User: The target is a CdiI immunity protein domain-containing protein from Agrobacterium, possibly just one domain of it: MSNTTIIERIKTTWYDFSVGELALTAFIDNYHRDVDAPEGLPYPLIVEAREIAHELQALVWAIKEDCVVDTLPAFRSLTAWIAKVQALRN
The starting binder is a nanobody: QVQLQESGGGLVQAGGSLRVSCAASGRTSLLLVSAWFRQAPGKEREFLAAMNVLGYTRYGDSVRGRFTISRDYAKNSVDLQLDGLRPEDTAVYYCAAALDNLNPWLERRYDYWGQGTQVTVSS

Folding the sequences together gives this model.
């Protein structure tokens, strides 16, 4: 699967989650799958994406276990990552 | 468990403004979306506005441009600023919260509700 197609899918699922058209757990599953096979991205961005995917999964676990958690840092990291990847394509 | 408490309702003249607040307590870290609904006598509950954890907002068509949802992190509350009030805005205003961000305009998606605060707009 090409990097352009993967980037487009990530942006679409992020938008769908952001506007309430996709559940959080579904977004995380899609994101994790997409960043496990990113071809053509610089290695530092792949490492960052996998760290973000791990943080998102930890949030789901904390929510499921009724733990106090701040979700904003992980979502901010994801938004910044998307912007970095988009800048490379331009 | 999550408990929601509305405040800030009252009597206001047409054209006036009012701010209603929703304080949440308990296991609030589970909440992905907070919303405001209202119900006038003899009518179904009407979706007004929602805000999710990302700061994305959604507004009902009848209140677009007049009402503003915001989060007050210092008070741990979700507020609704009501501007340009009209007599037809008279209703009980309800705060709601949910564990998932899916379809935030649908009242059946909300697991937690406050008891409501009365807003009355006179001519």
């Amino acid at each position: 699967m090409s990097n352009t197609t993967i980037i487009e899918r990530i942006k679409t699922t992020w938008y769908d989650f952001s506007v309430g058209e996709l559940a959080l757990t579904a977004f995380i599953d899609n994101y994790h799958r997409d960043v496990d096979a990113p071809e053509g991205l610089p290695y530092p961005l792949i490492v960052e994406a996998r760290e973000i995917a791990h943080e998102l999964q930890a949030l789901v676990w904390a929510i499921k276990e009724d733990c106090v958690v701040d979700t904003l840092p992980a979502f901010r990291s994801l938004t910044a990552w998307i912007a970095k990847v988009q800048a490379l394509r331009n | 468990q999550v408990q929601l408490q509305e405040s800030g309702g009252g009597l206001v003249q047409a054209g006036g403004s009012l701010r209603v607040s929703c304080a949440a307590s308990g296991r609030t870290s589970l909440l992905l979306v907070s919303a405001w609904f209202r119900q006038a006598p003899g009518k179904e509950r009407e979706f007004l506005a929602a805000m999710n954890v990302l700061g994305y907002t959604r507004y009902g068509d009848s209140v677009r441009g007049r009402f503003t949802i915001s989060r007050d992190y210092a008070k741990n509350s979700v507020d609704l600023q009501l501007d340009g009030l009209r007599p037809e805005d008279t209703a009980v205003y309800y705060c709601a919260a949910a564990l998932d961000n899916l379809n935030p305009w649908l009242e059946r998606r909300y697991d937690y509700w406050g008891q409501g605060t009365q807003v009355t707009v006179s001519s």
Where is the site?

Reply: It spans target residues W14 to A23 and I63 to F75, both stretches mixing helix and loop. Numbering is sequential along each chain, without an antibody scheme. Every structure and binding outcome here is a computational prediction, not a measurement.

User: What does L54->V do in the nanobody's CDR2?

Reply: The starting design cannot be placed reliably, so L54's contacts are unknown. The predicted effect is neutral, and the start remains the reference. V54 does sit against target W14, F17, S18 and F75, a largely aromatic patch.

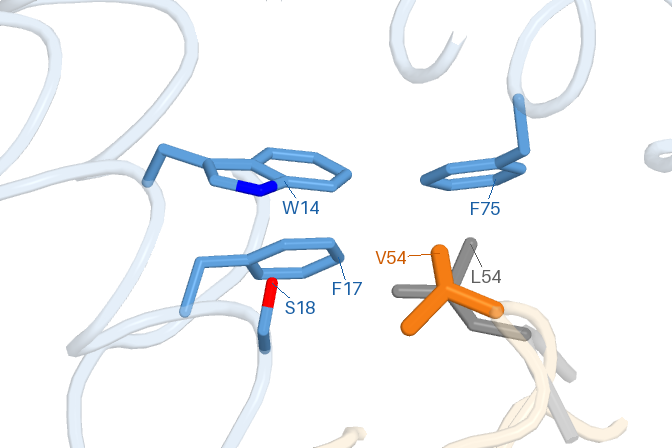
L54->V beside target W14, F17, S18 and F75, with the old side chain gray, the new one orange and target residues blue. Throughout, dashed lines are the polar contacts of just the one model drawn; the text counts only contacts that most of the models share.

User: And N103->D, in CDR3?

Reply: N103's contacts are equally uncertain. Predicted binding is essentially unchanged, so the reference stays. D103 forms a backbone-to-backbone hydrogen bond with target G20, which needs no particular side chain.

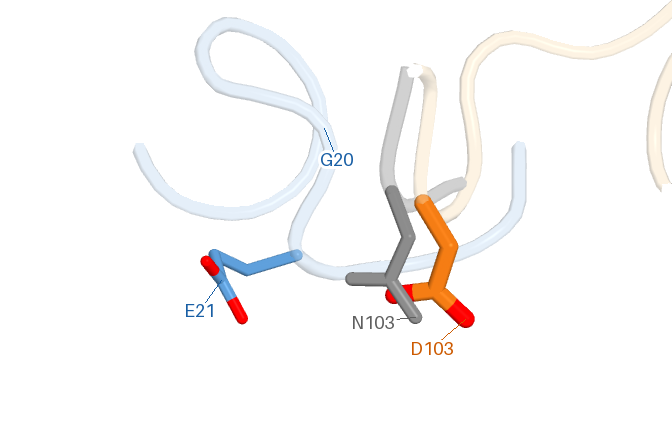
N103->D with target G20 and E21.

User: What about D100->E in the same loop?

Reply: D100 has no dependable contacts to compare. The mutation is predicted to stabilize the complex, and this design becomes the reference. The longer acid only grazes target A23 and L24, so its contacts do not explain the gain.

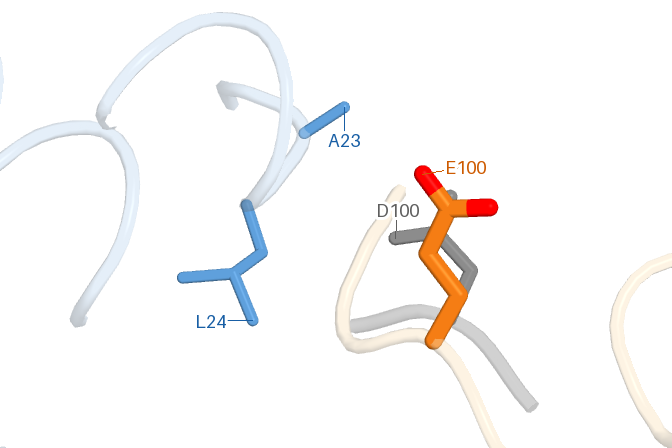
D100->E with target A23 and L24.

User: How does N52->E fare in CDR2?

Reply: N52 hydrogen bonds to the backbone of target S18. The design is predicted to bind more weakly and is dropped. Its placement becomes uncertain, perhaps because glutamate is longer and cannot donate a hydrogen bond as an amide can.

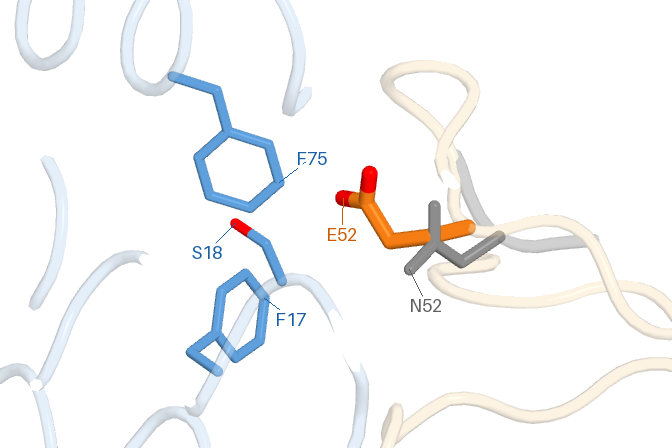
N52->E with target F17, S18 and F75.

User: And L54->Y?

Reply: In the reference, L54 nestles against target W14, F17, S18 and F75. Tyrosine is predicted to destabilize the complex greatly, so leucine stays. No reliable arrangement emerges, and the ring may be too bulky for this patch.

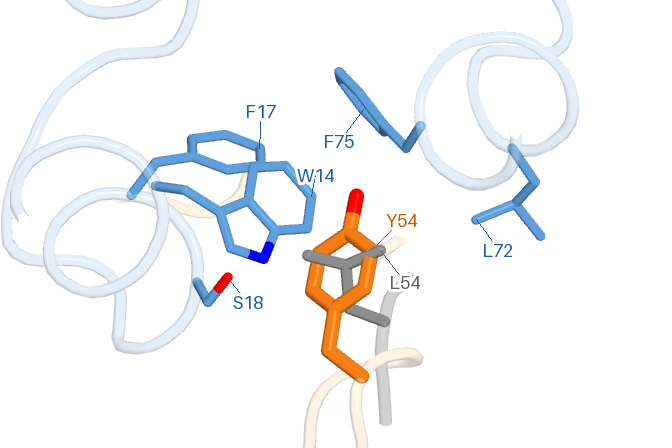
L54->Y with target W14, F17, S18, L72 and F75.

User: What happens with S29->P in CDR1?

Reply: S29 hydrogen bonds to the backbone of target V69. The predicted effect is negative, and serine is kept. The model cannot settle on a binding position, possibly because proline restricts the loop's shape.

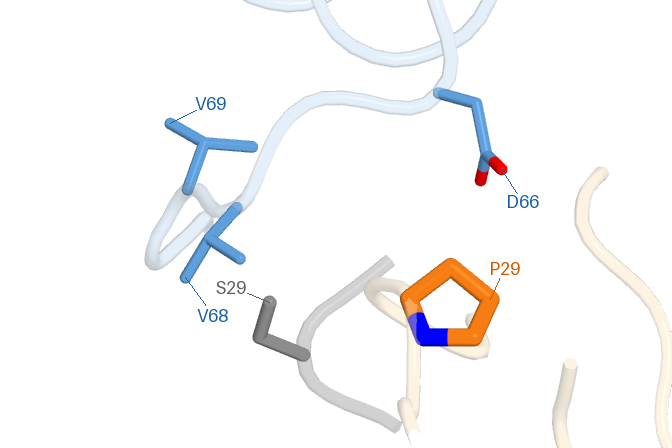
S29->P laid onto the earlier design's pose, with target D66, V68 and V69.

User: And next door, L30->R?

Reply: L30 rests against target I63, D66 and V69. This design is predicted to bind more tightly and takes over as the reference. R30 still touches I63 and V69 and adds a salt bridge with D66. Arginine probably suits this mixed surface by pairing a greasy stem with a positive tip.

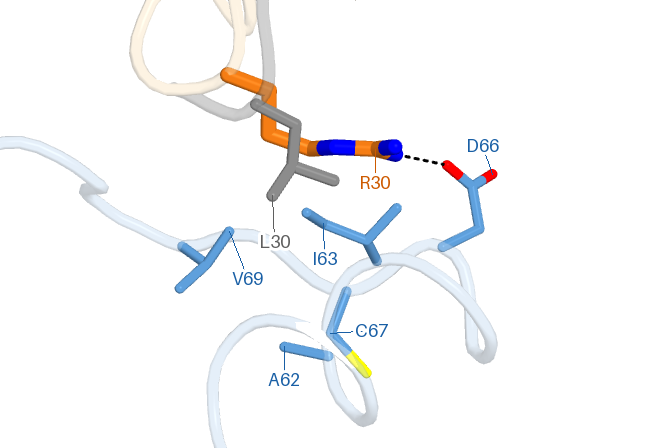
L30->R with target A62, I63, D66, C67 and V69.

User: What does L54->N do?

Reply: It replaces the leucine touching target W14, F17, S18 and F75. The predicted effect is strongly negative, so the reference stands. The binding position becomes unclear. Asparagine is near leucine in size, which points to its polarity as the problem.

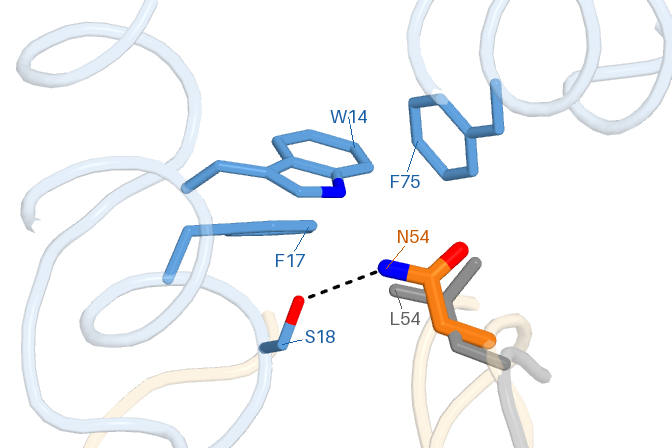
L54->N with target W14, F17, S18 and F75.

User: And L54->D?

Reply: The same leucine contacts are at stake. Binding is predicted to be much weaker, and leucine again stays. There is no trustworthy placement, and burying a charge among aromatic rings is probably costly. With valine tolerated earlier, the position seems to want a modest aliphatic side chain.

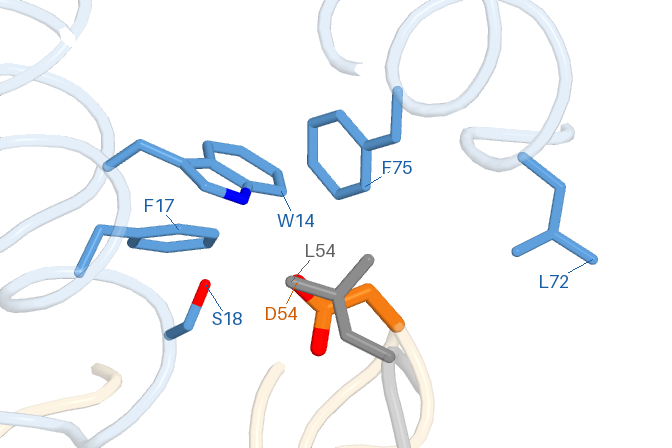
L54->D with target W14, F17, S18, L72 and F75.

User: What about R27->H in CDR1 together with N103->E?

Reply: R27 hydrogen bonds to the backbone of target D66, and N103 makes a backbone-to-backbone bond with target G20. The pair is predicted to stabilize the complex greatly, and both enter the reference.

Both bonds persist. H27 adds a hydrogen bond to D66's side chain and lies against target D66 and V68. Binder Q1 now bonds to D66 through its backbone and R30 touches target C67, while binder L32 leaves target F75. The richer network around D66 may explain the gain, but neither mutation is tested alone.

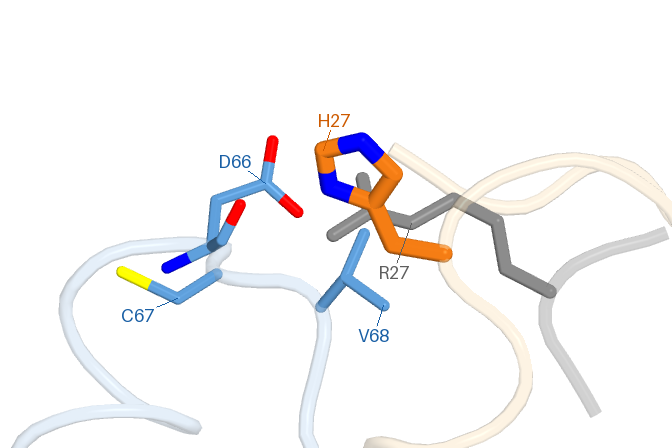
R27->H with target D66, C67 and V68.

User: How does N101->H do in CDR3?

Reply: N101 leans on target F17 and hydrogen bonds to its backbone. The predicted effect is strongly negative, so asparagine remains. H101 keeps the bond but lies against target V19 and G20 instead. Binder R58 gains a bond to V19's backbone, but L54 loses target F17 and S18, and L32 loses target I63. The ring seems to displace neighbouring contacts.

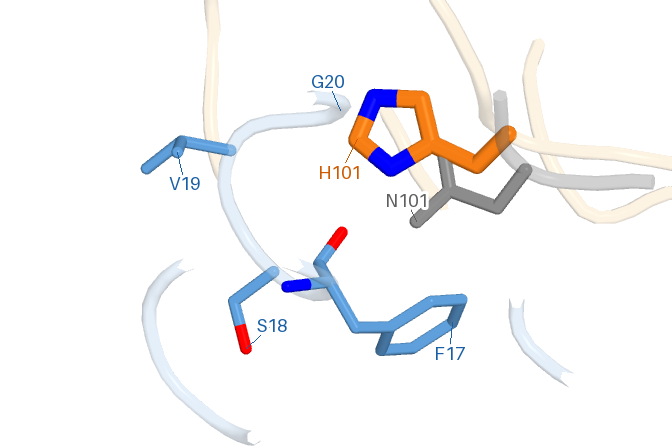
N101->H with target F17, S18, V19 and G20.

User: And H27->Y?

Reply: H27 bonds to both backbone and side chain of target D66, and touches D66 and V68. Tyrosine is predicted to destabilize the complex and is not kept. Y27 retains only the V68 contact. Binder Q1, R30 and L32 also lose target D66, C67 and I63, respectively. The longer ring probably cannot reproduce histidine's bonding geometry.

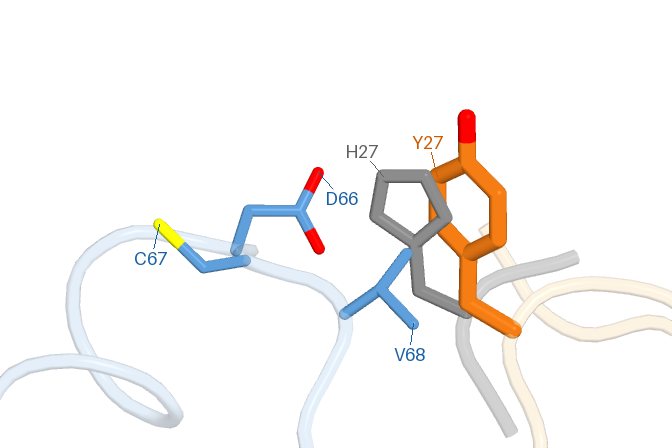
H27->Y with target D66, C67 and V68.

User: What about S29->G?

Reply: This removes the serine that bonds to target V69's backbone. The predicted effect is positive, giving a new reference. G29 only brushes target V69 and T71. Binder R58 gains a bond to target V19's backbone, while R30 loses target C67. Given the proline result, backbone freedom may matter more here than serine's bond.

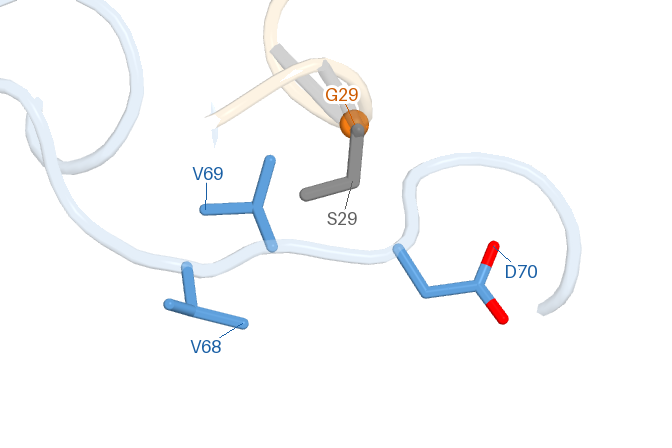
S29->G with target V68, V69 and D70.

User: And N101->Y?

Reply: N101 still touches target F17 and bonds to its backbone. The design is predicted to bind far more weakly and is set aside. Y101 bonds to target S18's backbone instead and lies along S18, V19 and G20. Binder L54 loses S18, and binder Y56 loses V19. As with histidine, a ring appears too large to sit where asparagine does.

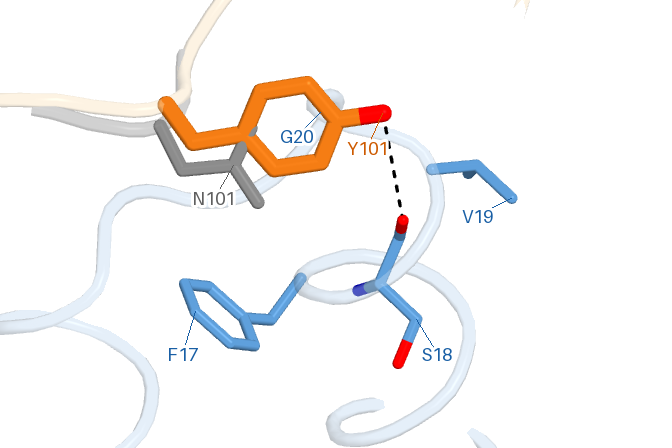
N101->Y with target F17, S18, V19 and G20.

User: What do L99->M and L102->P do together in CDR3?

Reply: L99 contacts target I63, while L102 covers target E21, L22 and A23. Together they are predicted to destabilize the complex severely, so both leucines stay. The nanobody has no dependable placement. Proline might distort the loop, but the two effects cannot be separated.

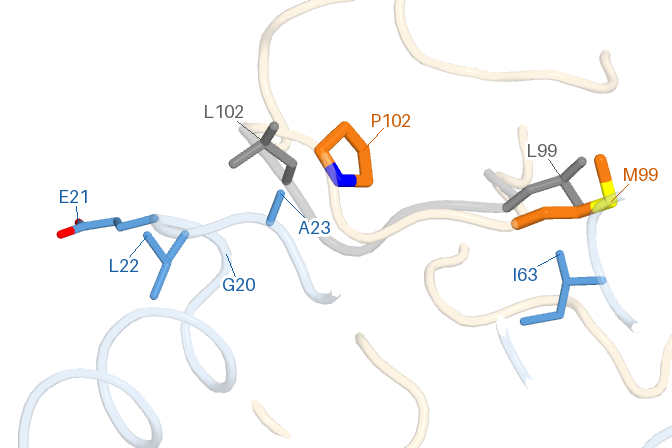
L99->M and L102->P laid onto the earlier design's pose, with target G20, E21, L22, A23 and I63.

User: And R30->F?

Reply: R30 touches target I63 and D66, bonds to I63's backbone and forms a salt bridge with D66. Much weaker binding is predicted, so arginine stays. F30 keeps only its contact with I63, and binder Q1 and H27 lose their bonds to D66. Binder L32 gains target F75, and E100 reaches target A23 and L24, evidently without compensating. Like leucine, phenylalanine lacks the charge that seems to secure D66.

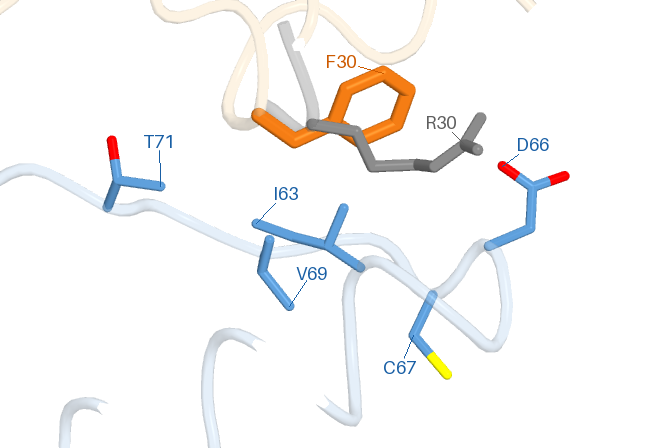
R30->F with target I63, D66, C67, V69 and T71.

User: Which design is best overall?

Reply: The one carrying R27->H, S29->G, L30->R, D100->E and N103->E: QVQLQESGGGLVQAGGSLRVSCAASGHTGRLLVSAWFRQAPGKEREFLAAMNVLGYTRYGDSVRGRFTISRDYAKNSVDLQLDGLRPEDTAVYYCAAALENLEPWLERRYDYWGQGTQVTVSS
It is predicted to bind far more tightly than the start, with a confidently modelled interface.

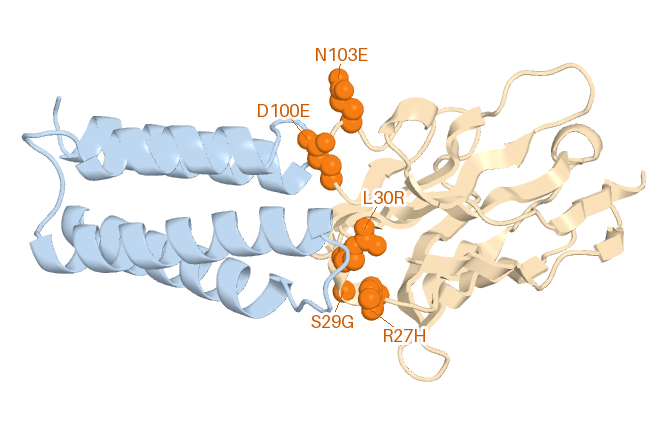
The whole final complex, with the target pale blue, the binder pale orange and side chains that differ from the start as orange spheres.

User: What does this target want from a binder?

Reply: The predictions favor surrounding target D66 with polar partners: histidine at binder position 27, arginine at 30 and the backbone of Q1. They favor a modest aliphatic residue at 54 against target W14, F17, S18 and F75, and small amides at 52 and 101 to bond with the backbone of target S18 and F17. Glycine is preferred at 29. Glutamate is favored at 100 for unclear reasons, while 103 binds target G20 through its backbone.

Binder L99 against target I63 and L102 along target E21 to A23 look worth keeping, though they are only tested jointly. Binder L32, V53, Y56 and R58, which pairs with target E21, complete the modelled interface but are untested.

The predictions argue against tyrosine or polar residues at 54, rings at 101, glutamate at 52, proline at 29, and large aromatics at 27 or 30 that give up the bonds to target D66.